Scientist: The target is a MarR family transcriptional regulator from Leptospira: MKRKAKKGDALLELLKVFLENPGLSFSRRVLQKRIRKTVRTTNYNLNRLVKSGIIRREGSILYTLSERYYLKFVHNGGKRI

The starting binder is an antibody Fv: VH: EVQLQESGPSLVKPSQTLSLTCSVTGDSSSSGLWSWIRKFPGNKLEYMGYIGYLGGTQYHPSLKSRISITRDTSKNQHYLQLSSVTTEDTATYYCANADFDYWGEGTLVTVSA VL: DIVLTQSPATLSVTPGDSVSLSCRASQSVDDALHWYQQKSHESPRLLIKYASTLESGIPSRFSGSGSGTDFTLSINSVETEDFGMYFCQQLDSNIFTFGGGTKLEIK

Predicted complex (target, then binder):
């Protein structure tokens, strides 16, 4: 009856979306659909990623990687194994 | 407070490329996310797409083969190009900020022979 | 594509009437819906954010309600400056589509 817990899944799944799509922007709702979590869980973990400086808001609607992590991932990380 | 202003030619011939500039000024004129929207005769609004803080773009699927949004952050300008225009592209074109609380005045572009 | 259907297409009222404008989404957009007013020869003006949050500087006679697929913009006691076009916009996807609009006109 209960859905099995996925400890840490929401934060990691959000991070995966941004890292697999560097430079793209995503609304909260698109992100929620992709990670298949509640609005509350999605917002909680988005706020954590913003506070940590990994992602940033573009106004109040969209989220994207911070420039620091974008440059680190796209320009250098594209060659990582 | 942000101010946006569209500019470009008001008349374009079919099959040509429509090219518009959005100039951004004001307290928040640094890099950000900027949208293009158009209003057709008959008062229908169409969201065309955006260019984001990192330069990434998203386009309306119906326009994806013909649209390009670019920028020059040193000039605080964003550009719309729409190729292969027809009379159905006649519209008033607007740029807007990320939250849609600031819009340009709009510029009417007529596509006719 | 998320389709937003606004009804009625035209609403004729007398100043002082209270009115409701409808916006229906083809699939749930949660609370991710904005409302705009556009008068002739003007740019769109943001009225309501996220279904129910009144934008700063907008008169309190405007209010929004709804979630999911059915949304309502209410104007309590229409004033003469309120006549014009009203649009809803969804923000649930990365492409922020608009409804077809409702024209509010004097009876």
């Amino acid at each position: 009856m209960k859905r099995k817990a996925k400890k840490g899944d929401a934060l990691l799944e959000l991070l995966k979306v941004f890292l697999e799509n560097p430079g793209l922007s995503f609304s909260r709702r698109v992100l929620q659909k992709r990670i298949r979590k509640t609005v509350r869980t999605t917002n909680y973990n988005l706020n954590r990623l913003v506070k940590s400086g990994i992602i940033r808001r573009e106004g109040s609607i969209l989220y994207t990687l911070s420039e620091r992590y974008y440059l680190k991932f796209v320009h250098n990380g594209g060659k990582r194994i | 407070e942000v101010q946006l202003q569209e500019s470009g030619p008001s008349l374009v011939k079919p099959s040509q490329t429509l090219s518009l500039t959005c100039s951004v000024t004001g307290d928040s004129s640094s890099s950000g996310l900027w949208s293009w929207i158009r209003k057709f005769p008959g008062n229908k609004l169409e969201y065309m797409g955006y260019i984001g803080y990192l330069g990434g773009t998203q386009y309306h699927p119906s326009l994806k083969s013909r649209i390009s949004i670019t920028r020059d952050t040193s000039k605080n300008q964003h550009y719309l190009q729409l190729s292969s225009v027809t009379t159905e592209d006649t519209a008033t074109y607007y740029c807007a900020n990320a939250d849609f609380d600031y819009w340009g005045e709009g510029t009417l572009v007529t596509v006719s022979a | 594509d998320i389709v937003l259907t606004q009804s009625p297409a035209t609403l004729s009222v007398t100043p002082g009437d209270s009115v409701s404008l409808s916006c229906r989404a083809s699939q749930s957009v949660d609370d991710a819906l904005h409302w705009y007013q556009q008068k002739s020869h003007e740019s769109p003006r943001l009225l309501i954010k996220y279904a129910s949050t009144l934008e700063s500087g907008i008169p309190s006679r405007f209010s929004g309600s709804g979630s999911g697929t059915d949304f309502t913009l209410s104007i309590n006691s229409v004033e003469t400056e309120d006549f014009g076009m009203y649009f809803c916009q969804q923000l649930d996807s990365n492409i922020f589509t608009f409804g077809g609009g409702t024209k509010l006109e004097i009876k």

Where do they meet?

Colleague: Every structure and outcome here is predicted rather than measured. Numbering is sequential along each chain; binder residues are marked heavy or light, and all others are the target's.

The heavy chain covers the strands around target Glu58 and Leu62 and the loop around Ser25. Heavy Asp99 meets the turn at target Gly59 and Ser60, while heavy Phe100, light Leu91 and light Phe96 surround target Ile61. Light-chain aspartates face a basic patch formed by target Arg28, Arg29 and Lys33.

Scientist: Would you keep heavy Thr57Glu/light Tyr50Asp or drop it?

Colleague: Drop it; predicted binding suffers. Heavy 57 only grazes target Leu24 either way, while light 50 loses its faint contact with Ser60 and Ile61. Elsewhere, heavy Phe100 leaves Ile61 and light Asp31 loses its salt bridge to Arg28, suggesting that peripheral swaps can disturb more central contacts.

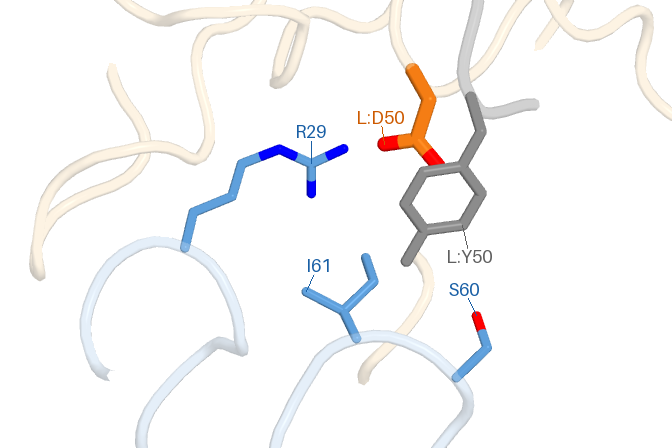
Light Tyr50Asp near target Arg29, Ser60 and Ile61, with the old side chain gray, the new one orange and target residues blue. Each close-up shows one of several predicted models, with close polar atoms joined by dashes; the description keeps to bonds found in a majority of the models.

Scientist: Does heavy Leu54Tyr/light Leu91Val/light Phe96Leu strengthen the hold?

Colleague: No, modelled binding gets weaker. Heavy Tyr54 adds hydrogen bonds to the target backbone from Leu65 to Glu67, and light Val91 still touches Ile61. But light Leu96 loses the phenylalanine's packing against Ile61 and Leu62. Shrinking this hydrophobic cluster may cost more than the new bonds return.

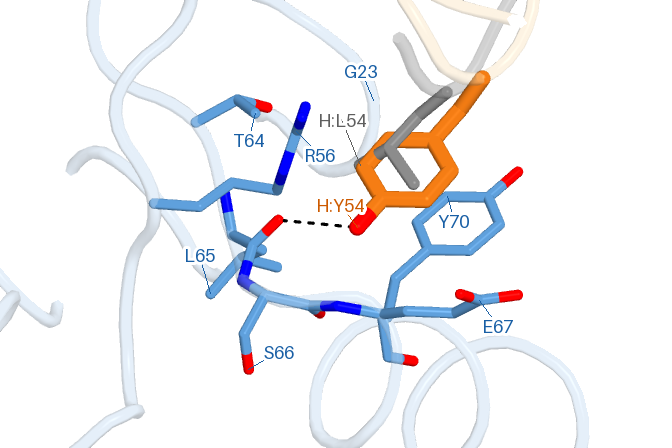
Heavy Leu54Tyr beside target Leu65, Ser66, Glu67 and Tyr70.

Scientist: Can light Asp92Asn/Asn94Arg be regarded as beneficial?

Colleague: No, it is predicted to be highly detrimental. In CDR-L3, light 92 gives up salt bridges to target Arg29 and Lys33. Light 94 loses hydrogen bonds to the Ser25 and Ser27 backbone and brings a positive charge near Arg34, which probably repels it.

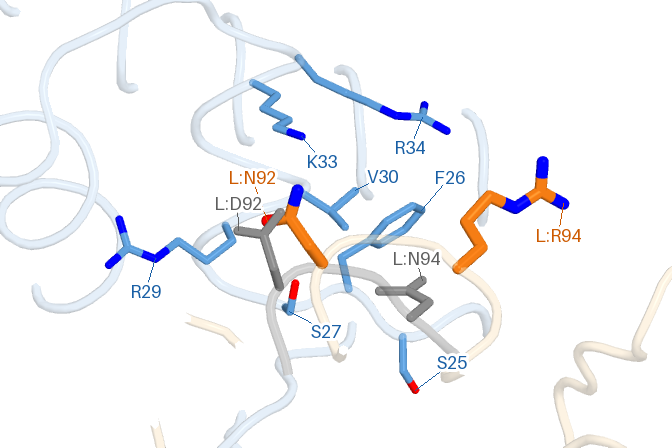
Light Asp92Asn/Asn94Arg with target Ser25, Ser27, Arg29, Lys33 and Arg34.

Scientist: Is heavy Asp99Thr/light Asp92Asn going to bind worse?

Colleague: Yes, far worse by prediction. The original aspartates bond to target Ser60 and the basic patch, respectively. The variant cannot be placed reliably, so its contacts are unknown and neither swap can be singled out.

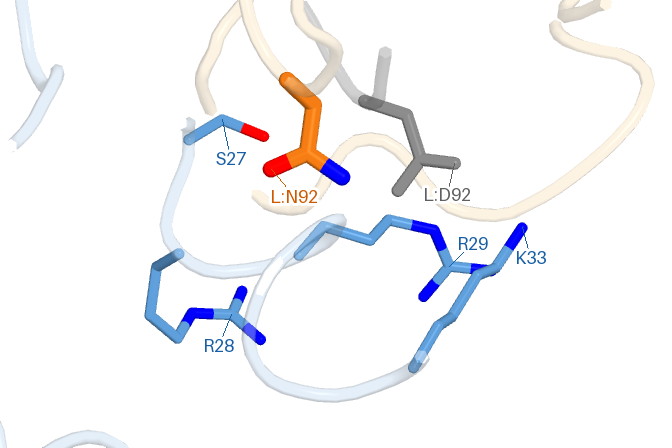
Light Asp92Asn with target Ser27, Arg28, Arg29 and Lys33.

Scientist: Would you keep heavy Tyr53Leu/light His34Ile/light Asn94Trp?

Colleague: Drop it; computed binding suffers badly. In CDR-H2, heavy Leu53 still rests against target Arg56 and Glu58 but lacks tyrosine's hydrogen bonds to Arg56 and Glu67. Neither new light residue finds a steady partner, so the bonds from light 94 to the target backbone disappear. Packing around Ile61 and Leu62 also thins.

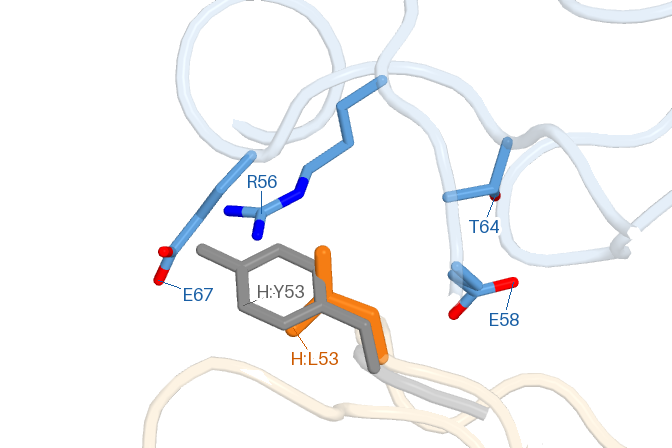
Heavy Tyr53Leu among target Arg56, Glu58, Thr64 and Glu67.

Scientist: Does heavy Leu54Phe/heavy Thr57Glu/light Tyr50Asp strengthen binding?

Colleague: No, predicted binding is much weaker, with no trustworthy arrangement of the complex. This adds heavy Leu54Phe to the first variant's swaps. The ring may fit poorly where leucine nestles against target Gly23, Leu65 and Tyr70, but there are no contacts to confirm that.

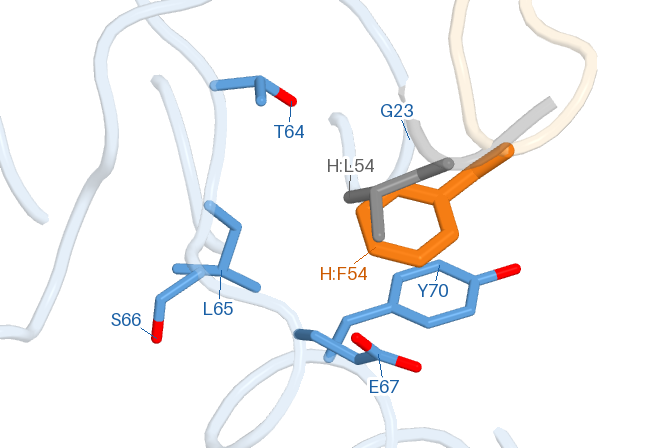
Heavy Leu54Phe with target Gly23, Leu65, Glu67 and Tyr70.

Scientist: Is heavy Ala98Asp/light Asp30Glu beneficial?

Colleague: Yes, predicted binding improves, making this the best design so far. In CDR-H3, heavy Ala98 hardly reaches the target, whereas aspartate lies against Glu58 and Gly59 and hydrogen-bonds to the Gly59 backbone. In CDR-L1, the longer light Glu30 keeps the Arg28 salt bridge and adds one to Arg29. Extra reach could help at either position, and both swaps carry forward.

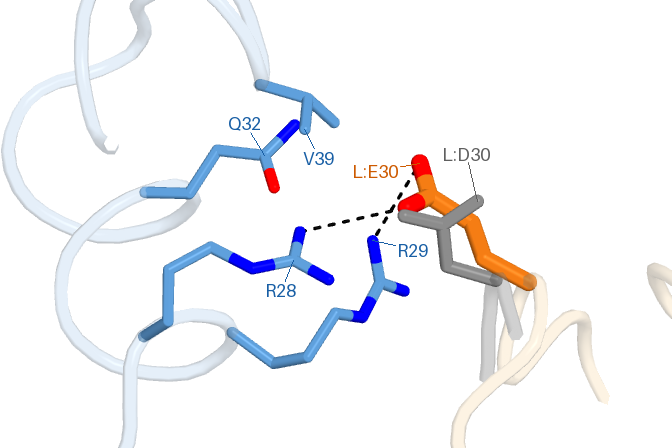
Light Asp30Glu facing target Arg28, Arg29, Gln32 and Val39.

Scientist: Will heavy Ser31Glu/light Glu30Met/light Ser93Asn bind worse than that?

Colleague: Yes, it is expected to be far worse. Light Met30 loses the arginine salt bridges and offers no lasting contact in exchange. Heavy 31 and light 93 make little contact before or after. Leaving the basic patch short of a polar partner is a plausible cause.

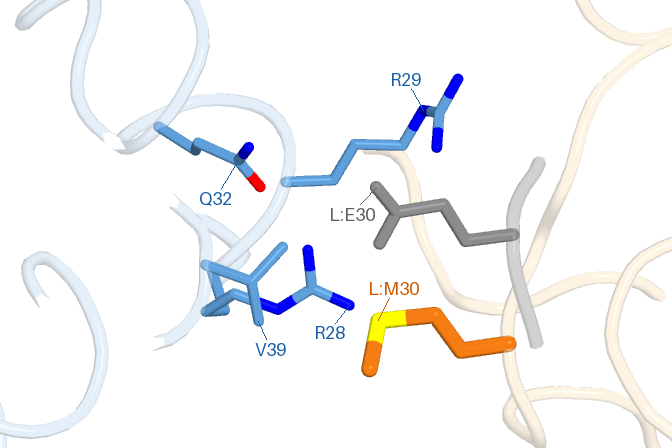
Light Glu30Met with target Arg28, Arg29, Gln32 and Val39.

Scientist: Keep or drop heavy Asp99Ser/light Asp92Tyr?

Colleague: Drop it; modelled binding falls sharply, and the variant has no dependable placement. The aspartates that engage target Ser60 and the basic patch are again replaced together, so their roles remain entangled.

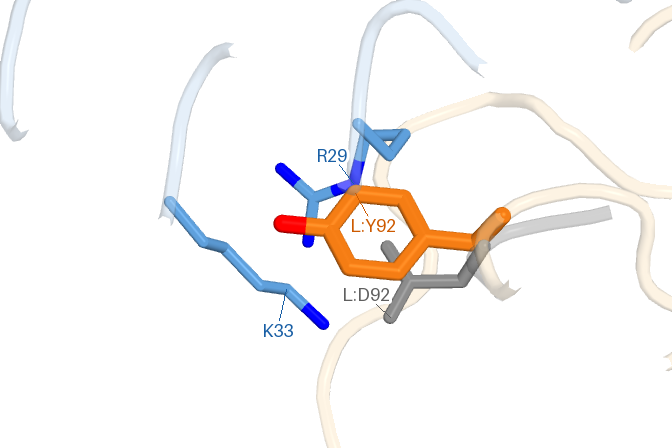
Light Asp92Tyr, overlaid on the earlier design's pose, with target Arg29 and Lys33.

Scientist: Does heavy Gly52Asn/light Asp92Gly strengthen the hold?

Colleague: Yes, it strengthens predicted binding and becomes the best design so far. Heavy Asn52 hydrogen-bonds to target Ser25 and the Gly23 backbone, where glycine offers almost nothing. Light Gly92 surrenders the salt bridges to Arg29 and Lys33, while light His34 gains packing against Ile61. Light Asp92 is therefore dispensable here, which hints that losing heavy Asp99 matters in the earlier pairs, although glycine may simply suit light 92 better than asparagine or tyrosine.

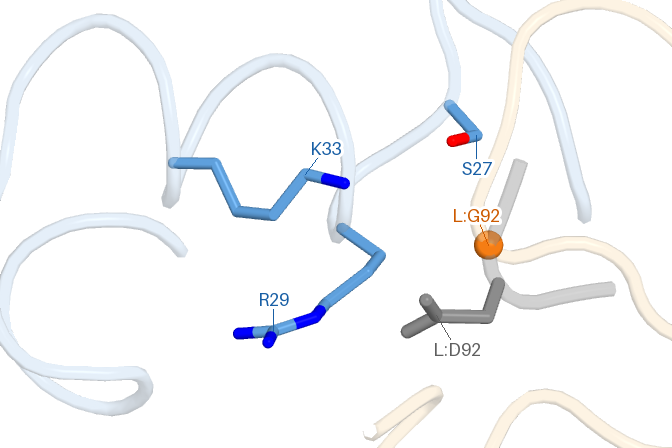
Light Asp92Gly near target Ser27, Arg29 and Lys33.

Scientist: Can heavy Tyr53His/light Leu91Asp be considered beneficial?

Colleague: No, the prediction is strongly unfavorable. Heavy His53 touches target Arg56 and bonds to Glu58 but loses tyrosine's reach across Thr64 to Glu67. Light Asp91 stays against Ile61, putting a charge beside a hydrophobic side chain, which is probably costly. Heavy Phe100 also loses Ile61.

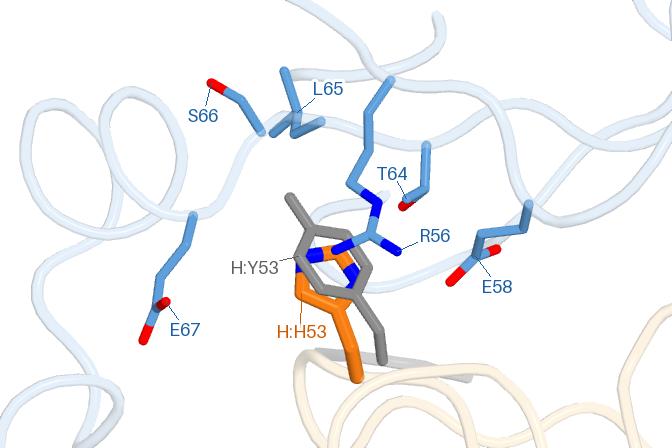
Heavy Tyr53His with target Arg56, Glu58 and Thr64 through Glu67.

Scientist: Is heavy Gly32Asp/Thr57Ile going to bind worse?

Colleague: Yes, worse in the model. In CDR-H1, heavy Asp32 turns a glancing contact with target Arg56 into a salt bridge, and heavy 57 still only brushes Leu24. However, heavy Tyr53 loses its backbone bond to Glu58 and its packing against Ser66, and heavy Leu54 leaves Thr64. The new bridge may come at its neighbors' expense.

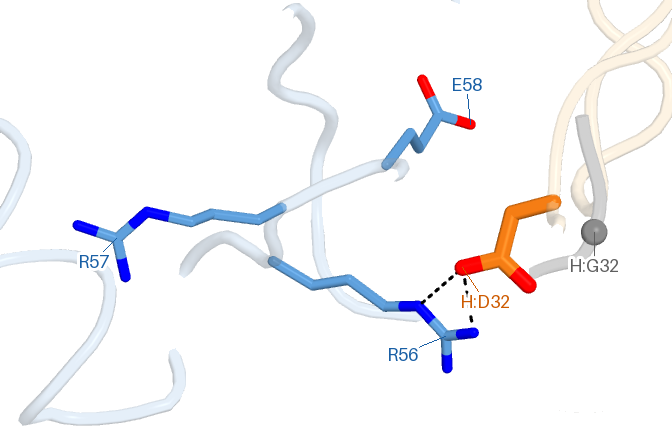
Heavy Gly32Asp beside target Arg56, Arg57 and Glu58.

Scientist: Would you keep heavy Asn52Gly/Leu54Tyr?

Colleague: Drop it; expected binding suffers. Heavy Tyr54 again bonds to the target backbone from Leu65 to Glu67, but heavy Tyr53 loses some of its contacts along that stretch, so the tyrosines may compete. Returning heavy 52 to glycine also removes the bonds to Gly23 and Ser25.

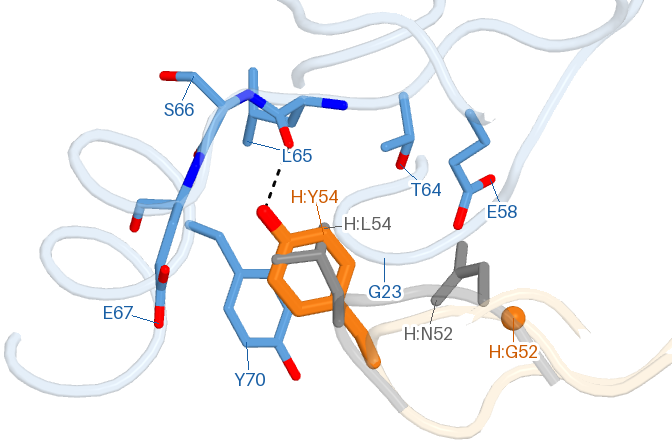
Heavy Asn52Gly/Leu54Tyr with target Gly23, Glu58, Leu65, Ser66 and Glu67.

Scientist: Does heavy Tyr50Phe/heavy Thr57Leu/light Glu30Gln strengthen binding?

Colleague: Yes, computed binding strengthens, and this becomes the best design so far. Heavy Phe50 loses the hydroxyl's bond to the target Ser25 backbone but packs against both Ser25 and Leu62. Heavy Leu57 remains at the fringe. Light Gln30 trades its salt bridges for a hydrogen bond to Gln32 while still lying against Arg29, which gains bonds from light Gln27 and the light Gly92 backbone. A neutral polar network apparently can replace charge here, though no swap earns the credit alone.

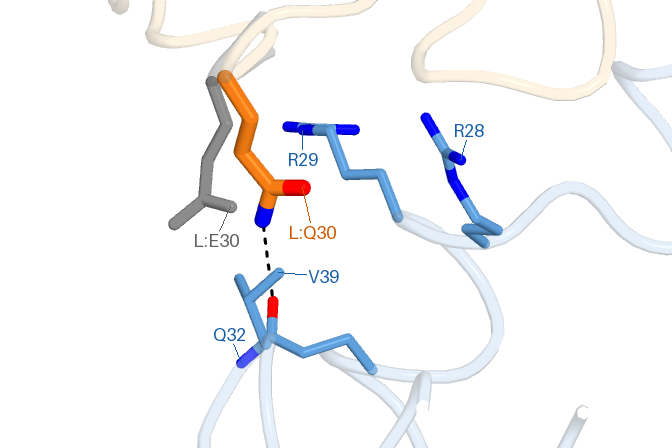
Light Glu30Gln facing target Arg28, Arg29, Gln32 and Val39.

Scientist: Is heavy Phe50Ile/heavy Tyr53Ser/light Leu91Tyr beneficial?

Colleague: No, it is predicted to be detrimental. Heavy Ile50 loses target Ser25 and merely skims Leu62. Heavy Ser53 bonds to Arg56 and Glu58 but gives up the ring's broad packing. Light Tyr91 keeps contact with Ile61 and adds a backbone bond to Ser27, while light Phe96 loses Ile61. The new hydrogen bonds seem not to repay the lost packing.

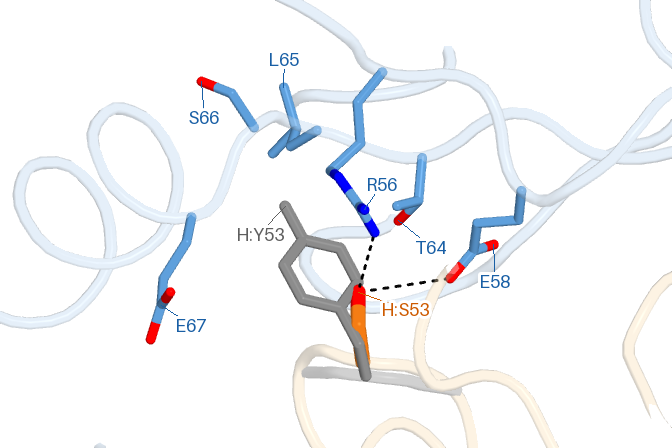
Heavy Tyr53Ser with target Arg56, Glu58 and Thr64 through Glu67.

Scientist: Which design is best overall?

Colleague: The one carrying heavy Tyr50Phe/Gly52Asn/Thr57Leu/Ala98Asp and light Asp30Gln/Asp92Gly. It is predicted to bind far better than the start, with a confidently modelled interface. Its sequence is: VH: EVQLQESGPSLVKPSQTLSLTCSVTGDSSSSGLWSWIRKFPGNKLEYMGFINYLGGLQYHPSLKSRISITRDTSKNQHYLQLSSVTTEDTATYYCANDDFDYWGEGTLVTVSA VL: DIVLTQSPATLSVTPGDSVSLSCRASQSVQDALHWYQQKSHESPRLLIKYASTLESGIPSRFSGSGSGTDFTLSINSVETEDFGMYFCQQLGSNIFTFGGGTKLEIK

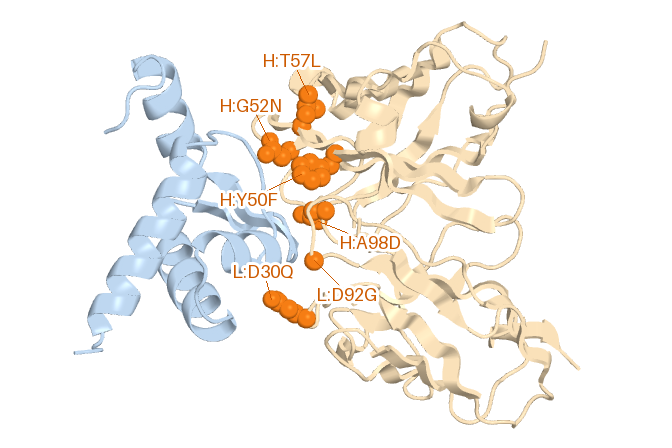
The whole final complex, with the target pale blue, the binder pale orange and side chains that differ from the start as orange spheres.

Scientist: What does this target want from a binder?

Colleague: The swaps come in groups, so individual preferences are inferences. The predictions favor a hydrophobic cluster around target Ile61 and Leu62, supplied by heavy Leu33, Phe50 and Phe100 and light Leu91 and Phe96. Beside it, they favor tyrosine at heavy 53, spanning target Arg56 to Glu67, and leucine at heavy 54.

They also favor short polar side chains that bond to the target's loop backbones: heavy Asn52 and light Asn94 along Gly23 to Ser27, and heavy Asp98 and Asp99 at the Gly59 and Ser60 turn. At the basic patch, light Asp31 pairs with target Arg28, light 30 suits glutamine or glutamate, and light 92 can be glycine.

The predictions discourage shrinking heavy Tyr53 or light Phe96, putting a ring at heavy 54, replacing heavy Asp99, and placing a charge at light 91, methionine at light 30 or a bulky residue at light 94. A new salt bridge or hydrogen bond should be weighed against the packing it displaces.